# A helical minibinder against a Domibacillus UDP-N-acetylglucosamine kinase

The binder covers a mostly helical surface of UDP-N-acetylglucosamine kinase from Domibacillus, where exposed nonpolar side chains lie among histidines and charged residues. It is a 67-residue minibinder made of two helices joined by a loop. All structures and outcomes here are computed predictions of binding, and none is measured.

Target sequence: MKKIVFISGASGAGKTTLCEVLTTRISPAYRYEIAGIDMDEVYKFVDRRFSSRYGEQLYKLARQNTGSLTNNFLQNGIHTVFIFGIEVYNKQYVREVLACVEMDAQTQVYHFTLTPPKSKIIERLMKRQNKVPHWFHMHLLERQHYYDAKWTVPIDNSSLTPPETIDIILQKVIKTKGTDAFFIKPE

Starting binder sequence: SEARIRELKDILREAKAQLKGTEDALEAAGEGLRNEDFGNAEEARKFIKRFKKAIADSEELLAELEQ

Modelled complex:
Amino acid sequence: MKKIVFISGASGAGKTTLCEVLTTRISPAYRYEIAGIDMDEVYKFVDRRFSSRYGEQLYKLARQNTGSLTNNFLQNGIHTVFIFGIEVYNKQYVREVLACVEMDAQTQVYHFTLTPPKSKIIERLMKRQNKVPHWFHMHLLERQHYYDAKWTVPIDNSSLTPPETIDIILQKVIKTKGTDAFFIKPE
Amino acid sequence: SEARIRELKDILREAKAQLKGTEDALEAAGEGLRNEDFGNAEEARKFIKRFKKAIADSEELLAELEQ
């Protein structure tokens, strides 16, 4: 059964570390049948200096490229693809990714949102880059609207280790059906 | 929940202060605005537009959560 797992979160919410744990510890333990895509790396193929402030057209391209990568993995024996991104926080952006994936009725889509409190995000940004960007509060506001949406599962990871967070997500993906909100019929 | 509402109110307050500061800087400097955080007057106008939209959407969300 093919599964696509979106993990959305603001900059500083912990997505990169989760992707590293997934691809260094979890995927090998599952005989390389699980892949992780960090969308921050996808949009940086064009410009390594890229910041989210200036990148709307690059974010759109990154969603398309992420969908194409996901499709290639699913067609080649990788049955579960995790997608970590700051630009998959709403239904339209998720659908832009999925439009590039050959899906069938058996394909399951899951969406999770990392929702640590603002203070934890600031702590992580200060440790990582020694400053909080001026766009930070606008960035949070644009995403806060969807934290309470019924089509995503919120995860407050403020007291969880990265392996614990991935384990919770894996348990939910195994035990639950994906959401119909993102299903796009195959063409 | 009450904690979710308090967090959103805090973020809204900070965002509104940043919007006010950006608007004041643009008014004071006009087309000569240069700022490390948002660059120039054209970038400031883009941020003002995005801030206003994000604030309006978040105020609508806050109203829904408080019901």

On the target, Trp135, Met138, Leu140 and Leu141 form a hydrophobic patch beside His134 and His137. Lys118, Glu142, Gln144, His145 and Asp148 offer polar groups around it. Each mutant is compared with the parent, meaning the best design up to that point. Swapped residues always belong to the binder.

## The loop and the middle of helix 1

The first mutant changes Phe38 to Leu in the loop, where the phenyl ring rests on the target's His134. With the parent as the baseline, the swap raises predicted affinity, and Leu38 is carried forward. The leucine only grazes target His134 and Arg53, while binder Ser58 gains a hydrogen bond to the backbone of target Leu141. A smaller loop residue may let the helices settle differently against the surface.

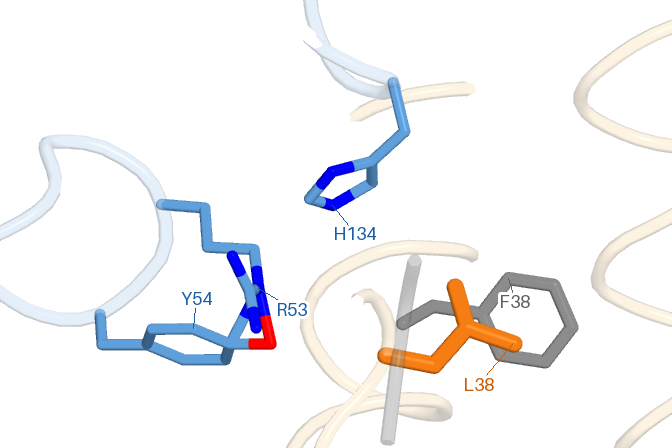
Phe38 to Leu, with the old side chain in gray, the new one in orange, and target Arg53, Tyr54 and His134 in blue. The close-ups each come from a single predicted structure, whose polar contacts are dashed; a bond that most other predictions lack is treated as absent in the text.

Leu12, on helix 1, packs against target Leu141. The expectation for Leu12 to Arg is that it strengthens binding, so this mutant becomes the parent. Arg12 makes only marginal contact with Leu141, binder Ile11 now reaches target His137, and the Ser58 hydrogen bond disappears. These changes do not clearly explain the gain, but they suggest that close packing at position 12 is dispensable.

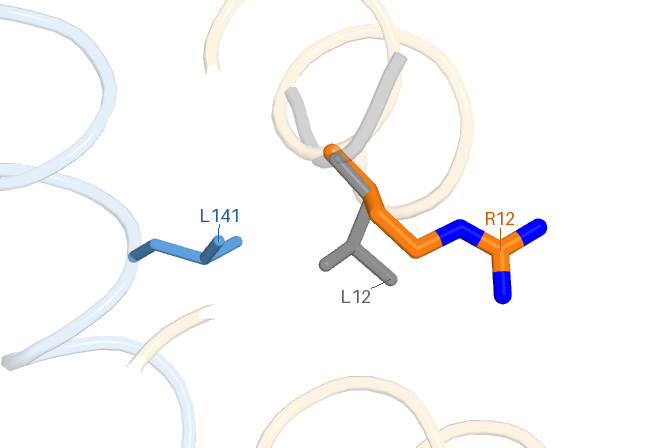
Leu12 to Arg, shown with target Leu141.

## Contacts around Lys118, His134 and Met138

The next mutant combines Glu7 to Asp with Phe51 to Ile. Glu7 lies against target Pro117 and Lys118 and hydrogen-bonds to the Lys118 backbone, while Phe51 covers target Met138. Predicted binding stays about level, and neither swap is kept. The shorter Asp7 retains Pro117 and the hydrogen bond but no longer packs against Lys118, and Ile51 still meets Met138. Binder Ala15 and Gln18 lose contact with target His137. Both swaps preserve the general character of the side chain, which may be why the pair is tolerated.

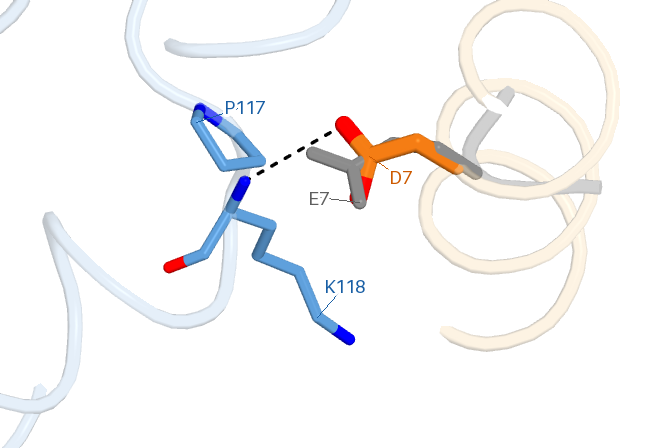
Glu7 to Asp, shown with target Pro117 and Lys118.

Asp37 to Asn removes a negative charge from a loop residue that sits against target His134. This mutant underperforms the parent in predicted binding and is set aside. Asn37 still touches His134 and adds a hydrogen bond to it through its own backbone, and binder Phe47 picks up target Arg53. The added contacts do not account for the decline. The lost charge may matter in this parent, though that is only an inference.

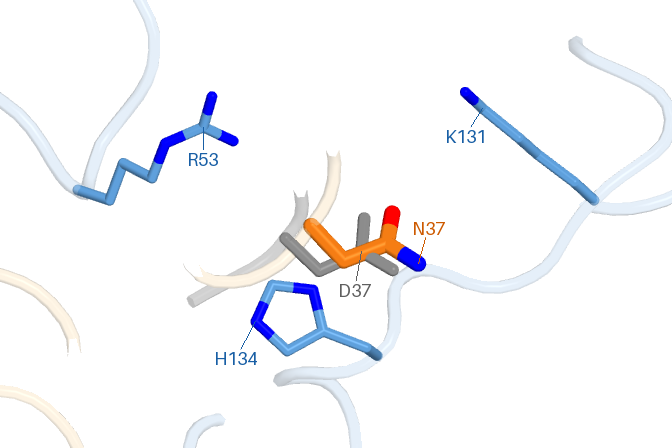
Asp37 to Asn, shown with target Arg53, Lys131 and His134.

Gly39 to Pro is paired with Phe51 to Leu. The loop glycine has no steady contact with the target, and Phe51 lies on target Met138. For predicted binding, the pair is beneficial, and both swaps enter the parent. Pro39 also stays clear of the target, and Leu51 keeps the Met138 contact. Binder Ala15 and Gln18 again let go of target His137, so those contacts appear expendable. Proline may stiffen the loop, or leucine may fit the methionine better, but neither swap is tested alone.

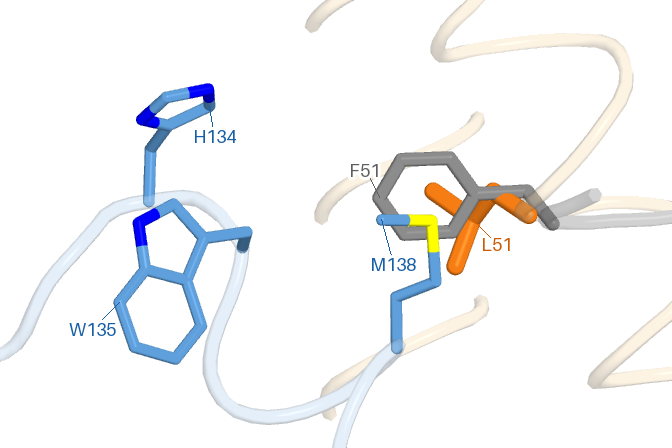
Phe51 to Leu, shown with target His134, Trp135 and Met138.

Phe47 to Leu alters a helix 2 residue whose ring spans target His134, Trp135 and Met138. Relative to the parent, it lowers predicted affinity sharply and is not kept. Leu47 reaches only Met138, and a new contact between binder Ala54 and target Glu142 does not compensate. The broad, flat phenyl ring probably bridges the two target rings and the methionine in a way that leucine cannot.

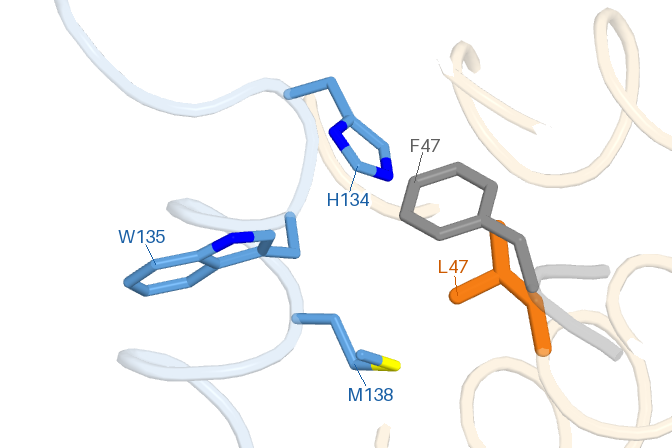
Phe47 to Leu, shown with target His134, Trp135 and Met138.

## The ends of the helices

Glu7 to Ile and Leu61 to His are made together. Glu7 engages target Pro117 and Lys118, and Leu61 packs against target Gln144 and His145. The pair is expected to weaken binding greatly, and the parent stands. No reliable bound arrangement emerges, so the new contacts are unknown. Isoleucine cannot make the side-chain hydrogen bonds of glutamate, and histidine brings polarity to a packing position. Either could be responsible.

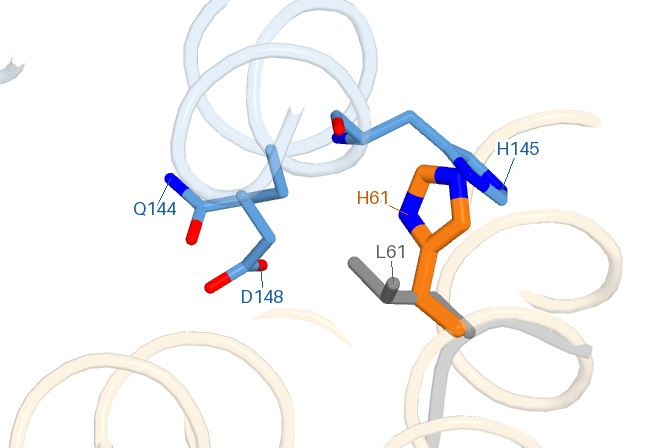
Leu61 to His, overlaid on the parent's pose, with target Gln144, His145 and Asp148.

Another mutant joins Arg4 to Met with Ile11 to Phe. Arg4 forms a salt bridge with target Asp148, hydrogen-bonds to the side chain and backbone of Gln144, and lies against Tyr147. Ile11 sits among target His137, Leu140 and Leu141. Given these swaps, predicted binding drops steeply, and both are discarded. The binder's placement becomes uncertain. Methionine lacks the charge and hydrogen-bond donors of arginine, and phenylalanine may crowd the Ile11 site, but the effects cannot be separated.

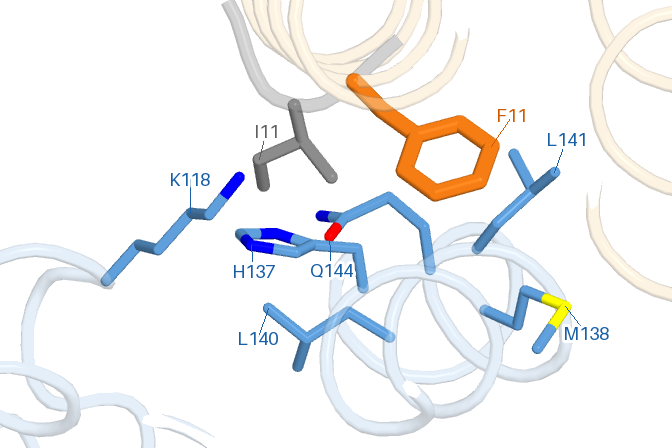
Ile11 to Phe, shown with target Lys118, His137, Met138, Leu140, Leu141 and Gln144.

Leu65 to Ile changes a residue near the end of helix 2 that only brushes target Asp148. The mutant falls far behind the parent in predicted binding and is dropped. It has no dependable pose, and so marginal a contact does not explain the result. Isoleucine branches close to the backbone and suits helices less well than leucine, so the cause may lie within the binder.

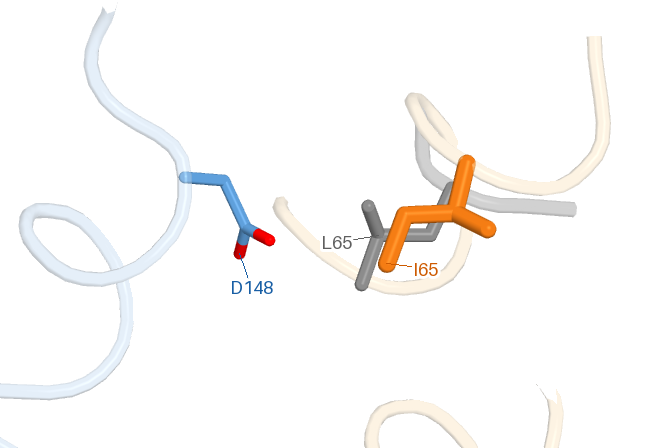
Leu65 to Ile, overlaid on the parent's pose, with target Asp148.

## Helix 2 opposite Glu142

Arg50 rests on target Met138 and forms a salt bridge with target Glu142. For predicted binding, Arg50 to Gln is strongly detrimental, and arginine stays. The mutant cannot be placed on the target with confidence. Glutamine is polar but shorter and neutral, so the loss of the salt bridge is a likely cause.

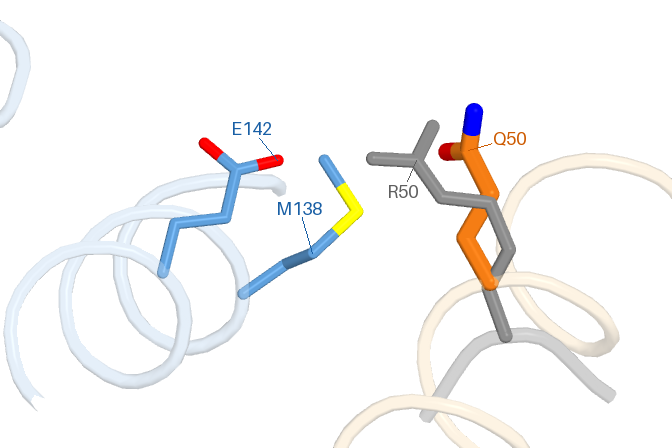
Arg50 to Gln, shown with target Met138 and Glu142.

Arg50 to Tyr puts an aromatic ring at the same position, opposite target Met138 and Glu142. Against the parent baseline, it greatly lowers predicted affinity and is not adopted. Again the bound arrangement is unresolved. Tyrosine could in principle cover a methionine, but like glutamine it has no positive charge. Together the two mutants suggest that this site needs a long, basic side chain.

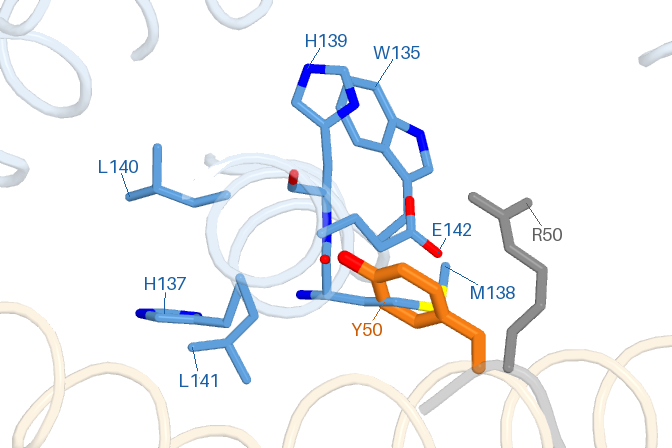
Arg50 to Tyr, overlaid on the parent's pose, with target Trp135 and His137 through Glu142.

## The face and edge of helix 1

Arg4 to Tyr replaces the residue that engages target Gln144, Tyr147 and Asp148, this time with no accompanying swap. It is expected to weaken binding severely, so Arg4 is retained. No trustworthy pose is obtained. A tyrosine hydroxyl can hydrogen-bond, but it probably cannot replace a charged group that serves Asp148 and Gln144 at once. The earlier methionine mutant is consistent with this reading.

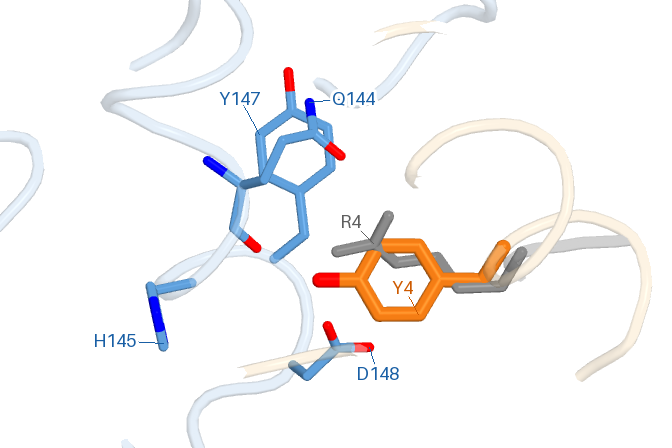
Arg4 to Tyr, overlaid on the parent's pose, with target Gln144, His145, Tyr147 and Asp148.

Arg12 to Glu reverses the charge of a residue that just reaches target Leu141. Predicted binding holds roughly level, and the parent keeps Arg12. Glu12 touches Leu141 just as lightly. The earlier gain from arginine is therefore unlikely to depend on its positive charge.

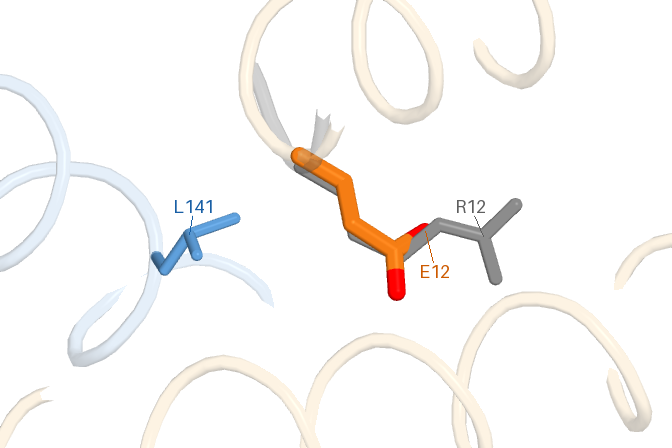
Arg12 to Glu, shown with target Leu141.

## The central patch and its rim

Ala54 to Phe enlarges a helix 2 residue that sits directly against target Leu141. In predicted binding this mutant trails the parent by a wide margin, and it is set aside. Its position on the target is uncertain. Alanine probably lets the helix approach the patch closely, leaving no room for a ring.

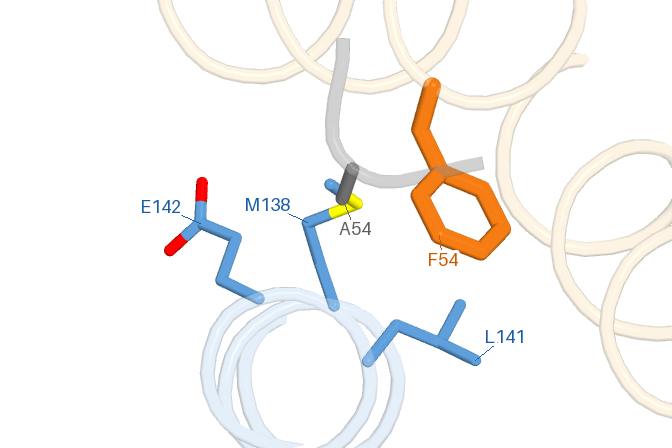
Ala54 to Phe, shown with target Met138, Leu141 and Glu142.

Phe47 to Tyr is combined with Ile55 to Val. Phe47 covers target His134, Trp135 and Met138, whereas Ile55 scarcely meets target Leu141. The combination is highly detrimental to predicted binding, and neither swap is carried forward. There is no reliable pose to inspect. The added hydroxyl may fit poorly in a tightly packed site, or the smaller valine may loosen the binder's own packing.

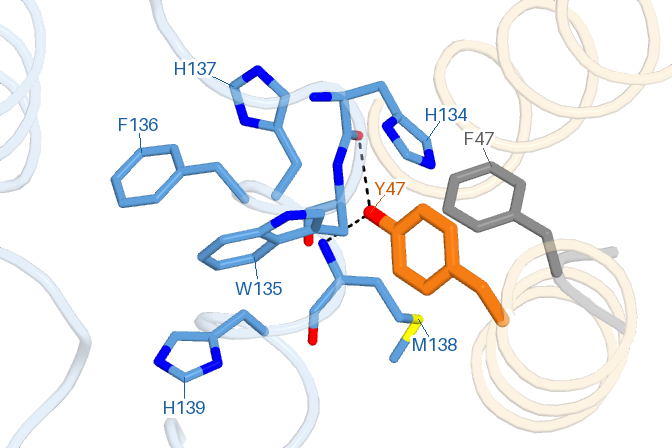
Phe47 to Tyr, shown with target His134 through His139.

Glu14 to Tyr and Leu51 to Tyr replace residues lying against target His137 and Met138, respectively. Compared with the parent, they lower predicted affinity substantially, and both are discarded. The complex is again poorly defined. Position 51 accommodates phenylalanine in earlier designs, so a ring alone is an unlikely explanation. The hydroxyl there, or the loss of the acid at position 14, could be the cause.

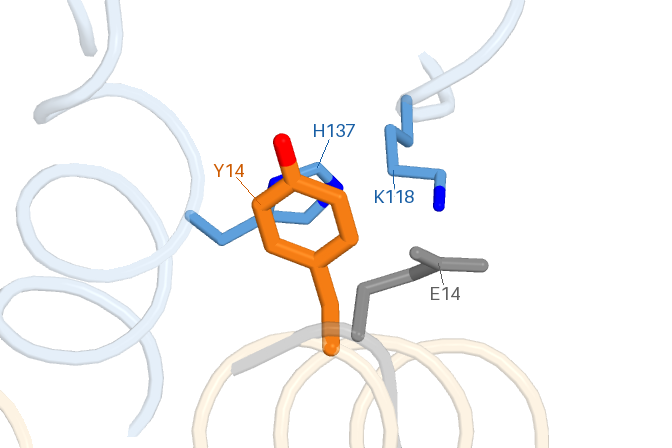
Glu14 to Tyr, overlaid on the parent's pose, with target Lys118 and His137.

Arg12 to Leu is paired with Asp37 to Asn. Arg12 lightly contacts target Leu141, and Asp37 lies against target His134. The pair is expected to leave binding essentially unchanged, and the parent remains. Leu12 packs against Leu141 again, Asn37 stays on His134, and the hydrogen bond from binder Ser58 to the Leu141 backbone returns. Each of these residues was the less favored option in an earlier comparison, so their effects appear to depend on the surrounding sequence.

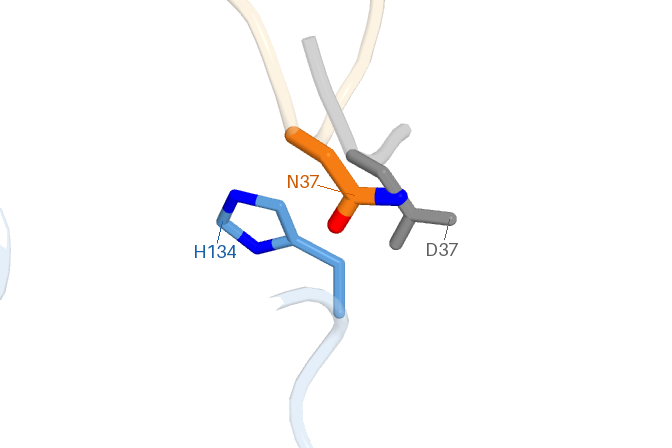
Asp37 to Asn, shown with target His134.

## The resulting complex

The best design carries Leu12 to Arg, Phe38 to Leu, Gly39 to Pro and Phe51 to Leu. Its predicted binding is far better than that of the starting design, and its interface is modelled with confidence.

Final binder sequence: SEARIRELKDIRREAKAQLKGTEDALEAAGEGLRNEDLPNAEEARKFIKRLKKAIADSEELLAELEQ

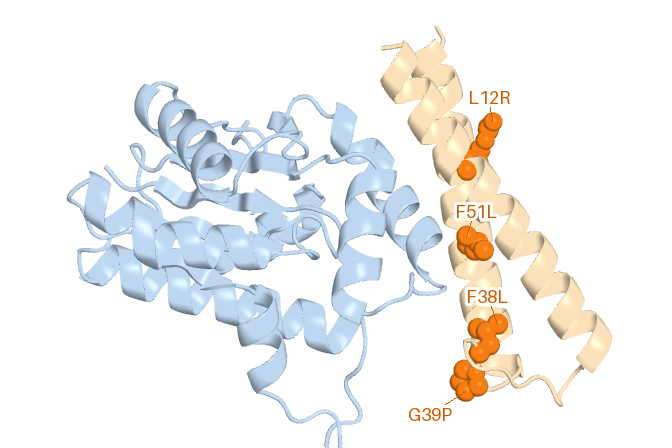
The whole final complex, with the target in pale blue, the binder in pale orange, and side chains that differ from the start as orange spheres.

## What this target wants from a binder

The predictions favor a closely fitted hydrophobic center flanked by salt bridges. The clearest preferences are for binder Arg4 against target Gln144 and Asp148, Arg50 against Met138 and Glu142, Phe47 across His134, Trp135 and Met138, and a small Ala54 against Leu141.

The favored design also has aliphatic Ile11, Leu51 and Leu61 on the target surface, and acidic Glu7, Asp10 and Glu14 near target Lys118 and His137. Support for these is weaker, since they are swapped only in pairs or, for Asp10, not at all. In the loop, the predictions favor Leu38 and, together with Leu51, Pro39. Position 12 accepts either charge, and the preference for Asp37 depends on context.

The changes to avoid are neutral replacements for Arg4 or Arg50, a smaller side chain at position 47, added bulk at position 54, and isoleucine at position 65 despite its distance from the central patch. Every mutant that introduces a new aromatic residue has much weaker predicted binding, so the predictions favor preserving the close fit over enlarging side chains.